User: The target is an ImmA/IrrE family metallo-endopeptidase from Pseudomonas, possibly just one domain, and the binder is a nanobody.

Target: MSVQKATSKAGKILDLCWDGRLPVNPKALAENLLVRDYGREHGEKIPVVVKARSSQRLEGASGQARLRHDDEDGWYYLCEFNRDEISYRTRFTIAHELGHVVLGHVTDERSPKRDTTFTNDDPDERYANAFAAALLMPEKFVRKLYRSARDIQELADAFGVSTAAMRFRLRNLGII

Starting nanobody: EVQLVESGGGLVQAGGSLRLSCVASGIDISNRAMAWYRQPPGNERDWVATILLRGTDYADSVKGRFTVSRDNAKNTLYLQMNSLEPEDTATYYCWDNKNRIWGQGTLVTVSS

The predicted pose of the binder on its target:
Amino acid sequence: MSVQKATSKAGKILDLCWDGRLPVNPKALAENLLVRDYGREHGEKIPVVVKARSSQRLEGASGQARLRHDDEDGWYYLCEFNRDEISYRTRFTIAHELGHVVLGHVTDERSPKRDTTFTNDDPDERYANAFAAALLMPEKFVRKLYRSARDIQELADAFGVSTAAMRFRLRNLGII
Amino acid sequence: EVQLVESGGGLVQAGGSLRLSCVASGIDISNRAMAWYRQPPGNERDWVATILLRGTDYADSVKGRFTVSRDNAKNTLYLQMNSLEPEDTATYYCWDNKNRIWGQGTLVTVSS
Repeated sequence: MSVQKATSKAGKILDLCWDGRLPVNPKALAENLLVRDYGREHGEKIPVVVKARSSQRLEGASGQARLRHDDEDGWYYLCEFNRDEISYRTRFTIAHELGHVVLGHVTDERSPKRDTTFTNDDPDERYANAFAAALLMPEKFVRKLYRSARDIQELADAFGVSTAAMRFRLRNLGII
Repeated sequence: EVQLVESGGGLVQAGGSLRLSCVASGIDISNRAMAWYRQPPGNERDWVATILLRGTDYADSVKGRFTVSRDNAKNTLYLQMNSLEPEDTATYYCWDNKNRIWGQGTLVTVSS
């Protein structure tokens, strides 16, 4: 796995599922996606469910992703996010947890991927962050809007992300 | 209130073709992910094909033989199945990904 593969995966999902409107809605993308069951031999596709949770339910985490089974619905991925956080934070959390799902980081029903830190020491967290950035800030639109934006805040608002996330994306793309 | 009703199944000889239909009510299929799954006798449901906003995807076992499509005016999802093999024998189900709703299924039997 590499950052390039993570960003390429985000691009493929946008090509197949995105309505082309900014800001990108990661919950809507996840709900329109069937993802390979990386824990099963035949590579079956299963749905992704996104649920808002209280901070108490998540024990202070921003979000988590896990593989679940329900007798009625079968197997599915569950992406949970902390609804008590502000909107650009929750949007990034949803995209980040979807990254864990589509990059194959979620394979055990009882071993959830939790996002409780911003560190880049865990490769899976770094790849999920790269996926989330590319999903929410598609390179073509970043380059196009950068030419007409008055400042970084206006650009960040167009993508529905924090100025920190927008600045990091611009540096990674070599625009700044 | 949401219903998916599959039809078009039956008995067919190997090498033959069938076209399955899934008529939806209570939803508009035009702007959402829809899928076909199949359940071979005595086995779990397997994914067959997905139709997305701007694309389609297929299980390796059916690529080149099956085509998923939709007719938005009739609110109907289709699965065109060509070059059928005995291994394609299964009950075929329509799936609405957004509401996580299954159809009742239509049986396809491919004789050798």

Where is the site?

Model: It covers target L14 to G20 and E31 to L34, plus R40, E44, K45, P47, V49, D73 and Y76, spanning helices, strands and loops. Numbering is sequential along each chain, not an antibody scheme. All structures and outcomes here are computed predictions, not measurements.

User: What do D28T and D57S do to the nanobody?

Model: This variant scores below the start. D28 in CDR1 has no consistent target contact, while D57 in CDR2 forms a salt bridge with target K45. The variant cannot be placed reliably, so its contacts are unknown. Losing the charge pair is the likelier cause, though neither substitution is isolated.

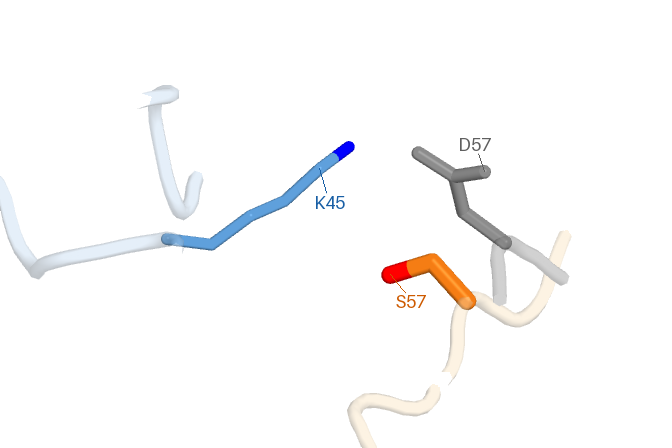
D57S beside target K45, with the old side chain gray, the new one orange and target residues blue. The close-ups each come from a single predicted structure, whose polar contacts are dashed; some don't hold up in repeat predictions, and the text doesn't count them.

User: What about N97L with R100F in CDR3?

Model: The pair is predicted to be deleterious. N97 hydrogen-bonds to the backbone of target E31 and L33 and rests against L34. R100 lies against target V49 and forms a salt bridge with D73. No dependable pose emerges, plausibly because neither hydrophobic replacement can supply those polar interactions.

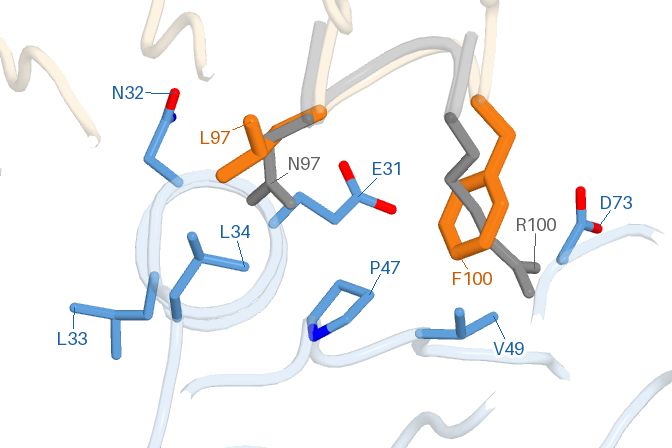
N97L and R100F with target E31, L33, L34, V49 and D73.

User: And T50S in CDR2?

Model: It is predicted to be neutral, so the start remains the best design so far. Threonine packs against target L34, which serine, a methyl group smaller, only grazes. Nearby, binder L53 gains packing with target W18 and D19, while binder R54 trades hydrogen bonds to the backbone of target L14 and D15 for packing against D15. These changes may offset one another.

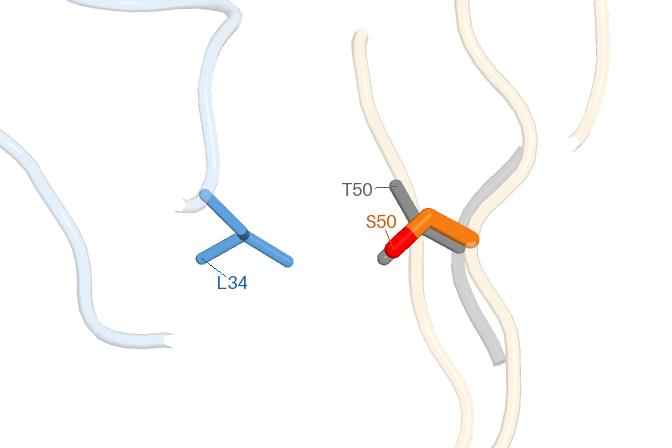
T50S beside target L34.

User: How does R54W fare?

Model: It is computed to be unfavorable. This CDR2 arginine hydrogen-bonds to the backbone of target L14, D15 and W18, and its own backbone pairs with target L16. With tryptophan, the binding mode is uncertain. A rigid ring probably cannot replace a flexible side chain carrying several hydrogen-bond donors.

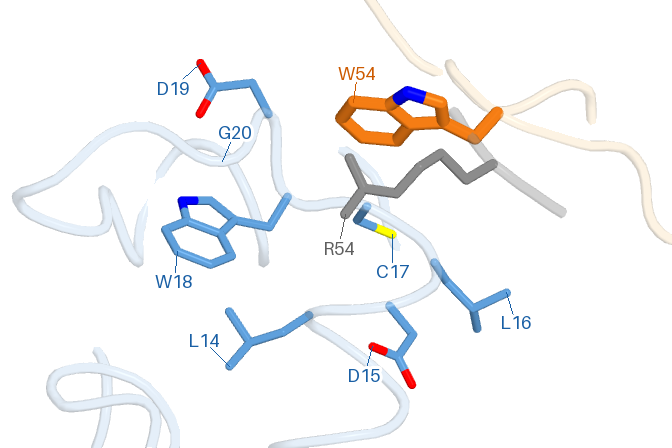
R54W with target L14 through G20.

User: What happens with L53N and R100H?

Model: This is expected to be a weaker binder than the start. L53 in CDR2 touches target C17, and R100 reaches target V49 and D73. The new contacts are unresolved. Asparagine is more polar than leucine, and histidine is shorter than arginine and mostly uncharged, so either could contribute.

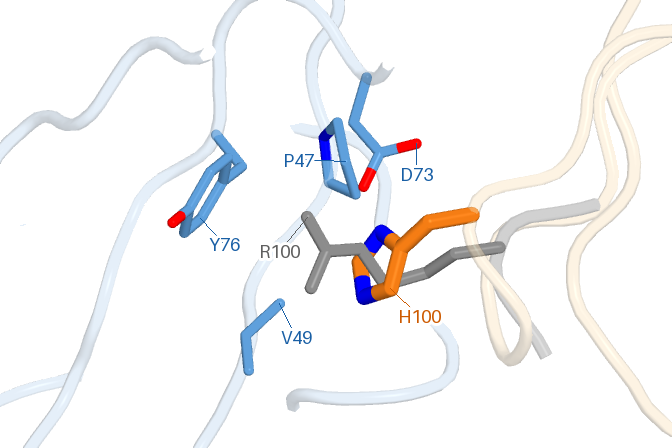
R100H with target P47, V49, D73 and Y76.

User: And R100S alone?

Model: It scores below the start and has no trustworthy pose. Serine lacks both the reach for target V49 and the charge for D73, which suggests that arginine's interactions matter in their own right.

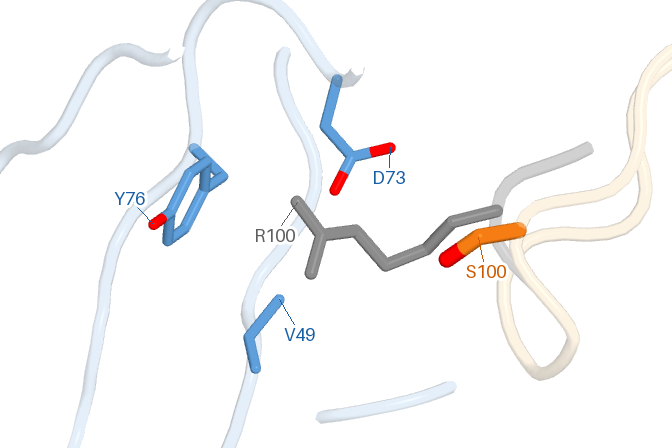
R100S with target V49, D73 and Y76.

User: What about R54S with N97S?

Model: Together they are predicted to be deleterious. Both original side chains hydrogen-bond to target backbone, R54 around D15 and N97 at E31 and L33. Serine is polar but may be too short to span those gaps. With placement uncertain and both changed together, their roles cannot be separated.

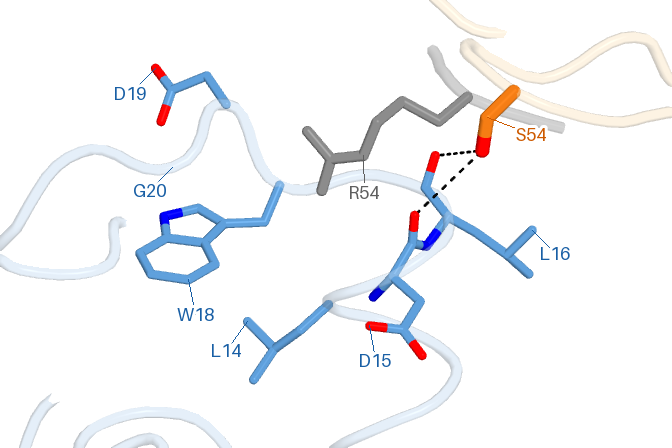
R54S with target L14, D15, L16 and W18.

User: And R32A with A33Y in CDR1?

Model: This variant scores below the start. Binder R32 makes only slight contact with target N32, while A33 sits against that residue and forms a backbone hydrogen bond to it. The variant's placement is uncertain. Tyrosine may be too large for the space alanine occupies, but neither substitution is tried alone.

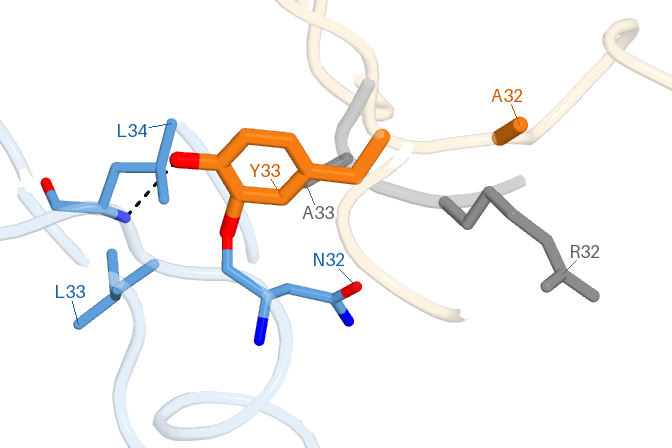
R32A and A33Y with target N32, L33 and L34.

User: What does R54T do?

Model: Threonine is computed to be unfavorable, and no clear arrangement emerges. Its short, branched side chain probably cannot reach along the backbone of target L14, D15 and W18 as arginine does.

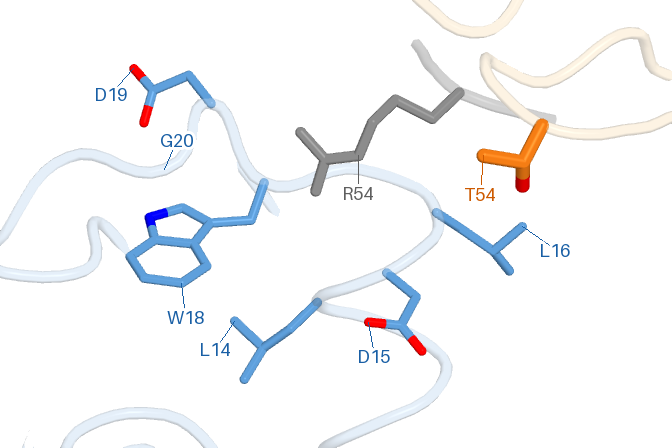
R54T with target L14, D15, L16 and W18.

User: How about R54K with D57G?

Model: A weaker binder is expected. Lysine keeps R54's charge but lacks its broad guanidinium group for bonding to target backbone, and glycine removes the binder's partner for target K45. Either loss could matter, and there is no reliable pose to inspect.

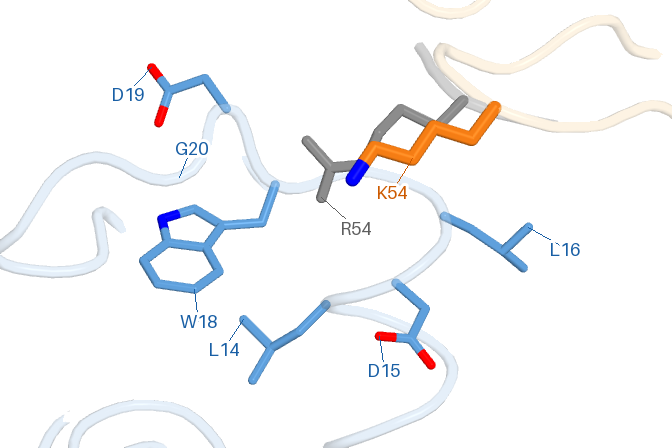
R54K with target L14, D15, L16 and W18.

User: And L52P in CDR2?

Model: It is predicted to be beneficial and becomes the best design so far. Leucine contacts target L16 and C17, whereas proline keeps only L16. Binder W47 also loses its backbone hydrogen bond to target E44. The contacts do not explain the gain, though proline might favor a suitable loop shape.

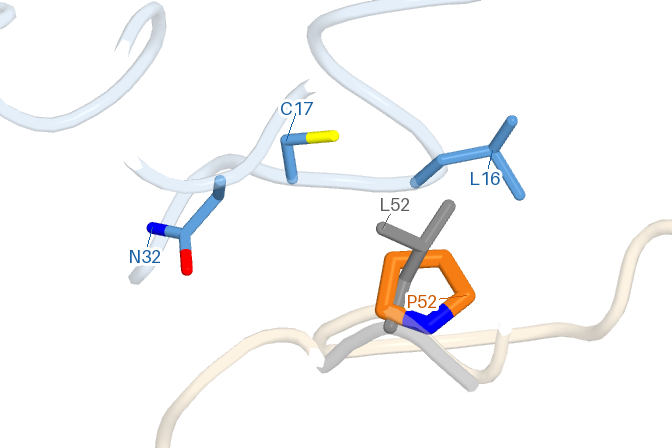
L52P with target L16, C17 and N32.

User: What does adding M34L do?

Model: It scores below the L52P design. Binder M34 in CDR1 makes no persistent target contact, and the variant's position is unclear, so contacts offer no explanation. This residue usually points into the nanobody core, where leucine might alter the loop's support.

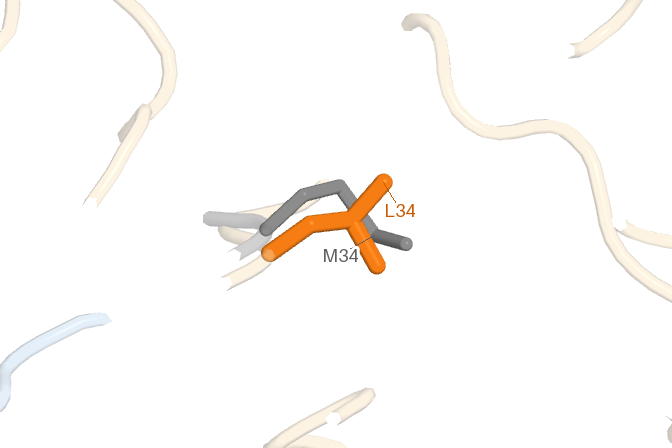
M34L, with no target residue close enough to be drawn.

User: What about R32M with W95L?

Model: This variant is predicted to be strongly deleterious relative to the L52P design. R32 only brushes target N32, while W95 in CDR3 lies against target P47. The replacements cannot be located with confidence. Losing the broad aromatic surface is a plausible cause, but R32M may contribute.

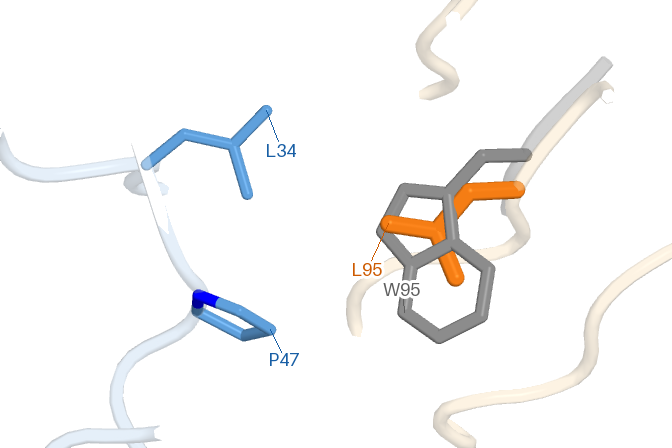
W95L with target L34 and P47.

User: And P52Y with N99D?

Model: It scores far above the L52P design and becomes the best design so far. Where proline touches only target L16, tyrosine packs against L16, C17 and L33 and hydrogen-bonds to the backbone of L34. Binder N97 also gains a hydrogen bond to the backbone of target N32. Position 99 in CDR3 has no stable contact before or after. Tyrosine bridging two target segments is thus the likelier explanation, but it is not isolated, and both substitutions carry forward.

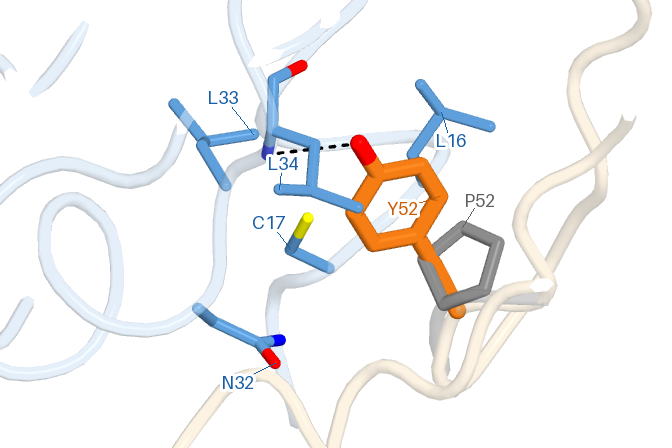
P52Y with target L16, C17, N32, L33 and L34.

User: How do T50W and N97Y fare?

Model: They are computed to be highly unfavorable against the best design so far. T50 and N97 both touch target L34, and N97 bonds to the backbone of target N32 and L33. No convincing pose remains. Two large rings may crowd this area while sacrificing asparagine's hydrogen bonds.

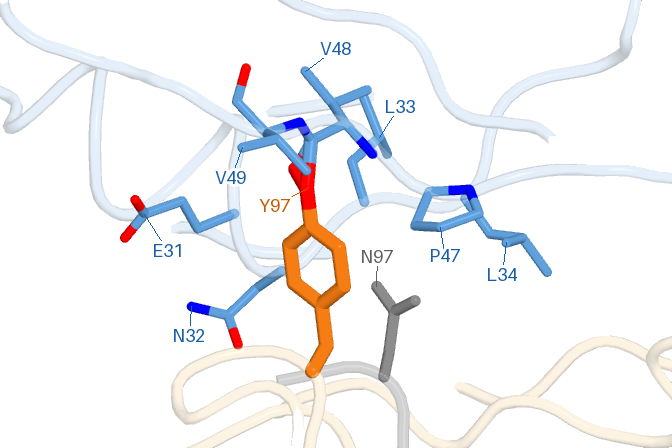
N97Y with target E31 to L34 and P47 to V49.

User: What about Y52W with L53I?

Model: This is expected to be a much weaker binder than the best design so far. Y52 bridges target L16, C17, L33 and L34, while L53 touches target C17 and D19 and pairs with the backbone of L16. The new geometry is uncertain. Tryptophan is bulkier and lacks tyrosine's hydroxyl, and isoleucine branches nearer the backbone, so either might spoil the fit.

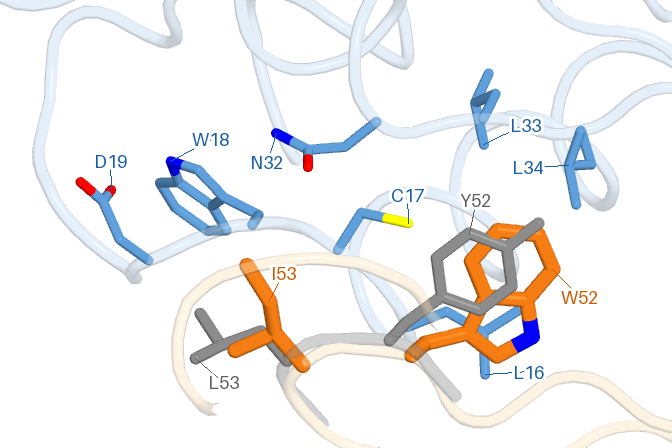
Y52W and L53I with target L16 to D19 and N32 to L34.

User: Which design is best overall?

Model: The one carrying L52Y and N99D relative to the start. It scores far above the starting nanobody, and its interface is predicted with confidence.

Final nanobody: EVQLVESGGGLVQAGGSLRLSCVASGIDISNRAMAWYRQPPGNERDWVATIYLRGTDYADSVKGRFTVSRDNAKNTLYLQMNSLEPEDTATYYCWDNKDRIWGQGTLVTVSS

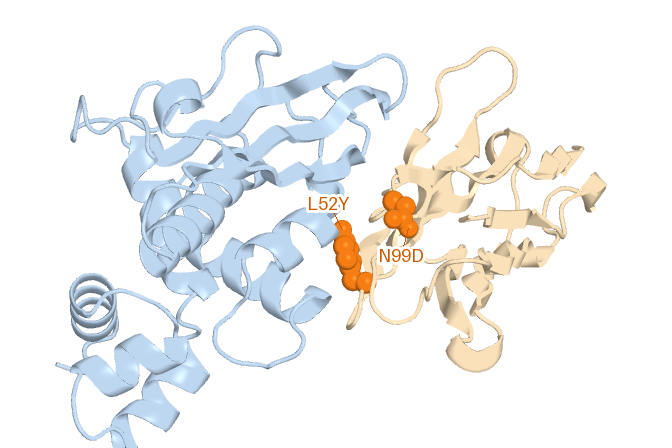
The whole final complex, with the target pale blue, the binder pale orange and the L52Y and N99D side chains as orange spheres.

User: What does this target want from a binder?

Model: The predictions favor hydrogen bonds to exposed target backbone, combined with packing around target L16, C17, L33 and L34. On the binder, that means tyrosine at 52, seen together with D99, leucine at 53, arginine at 54 and asparagine at 97. They also favor keeping D57 and R100 opposite target K45 and D73, along with binder W95 and a small A33, though of these only R100 is changed alone. Position 50 accepts threonine or serine. In the model, framework Y37, E44, D46 and W47 add contacts around target R40, E44 and K45, but are never varied.

The predictions disfavor replacing R54 or R100 and swapping binder M34 for leucine. Paired substitutions also argue against large rings at 33, 50 or 97, and against tryptophan at 52 alongside isoleucine at 53.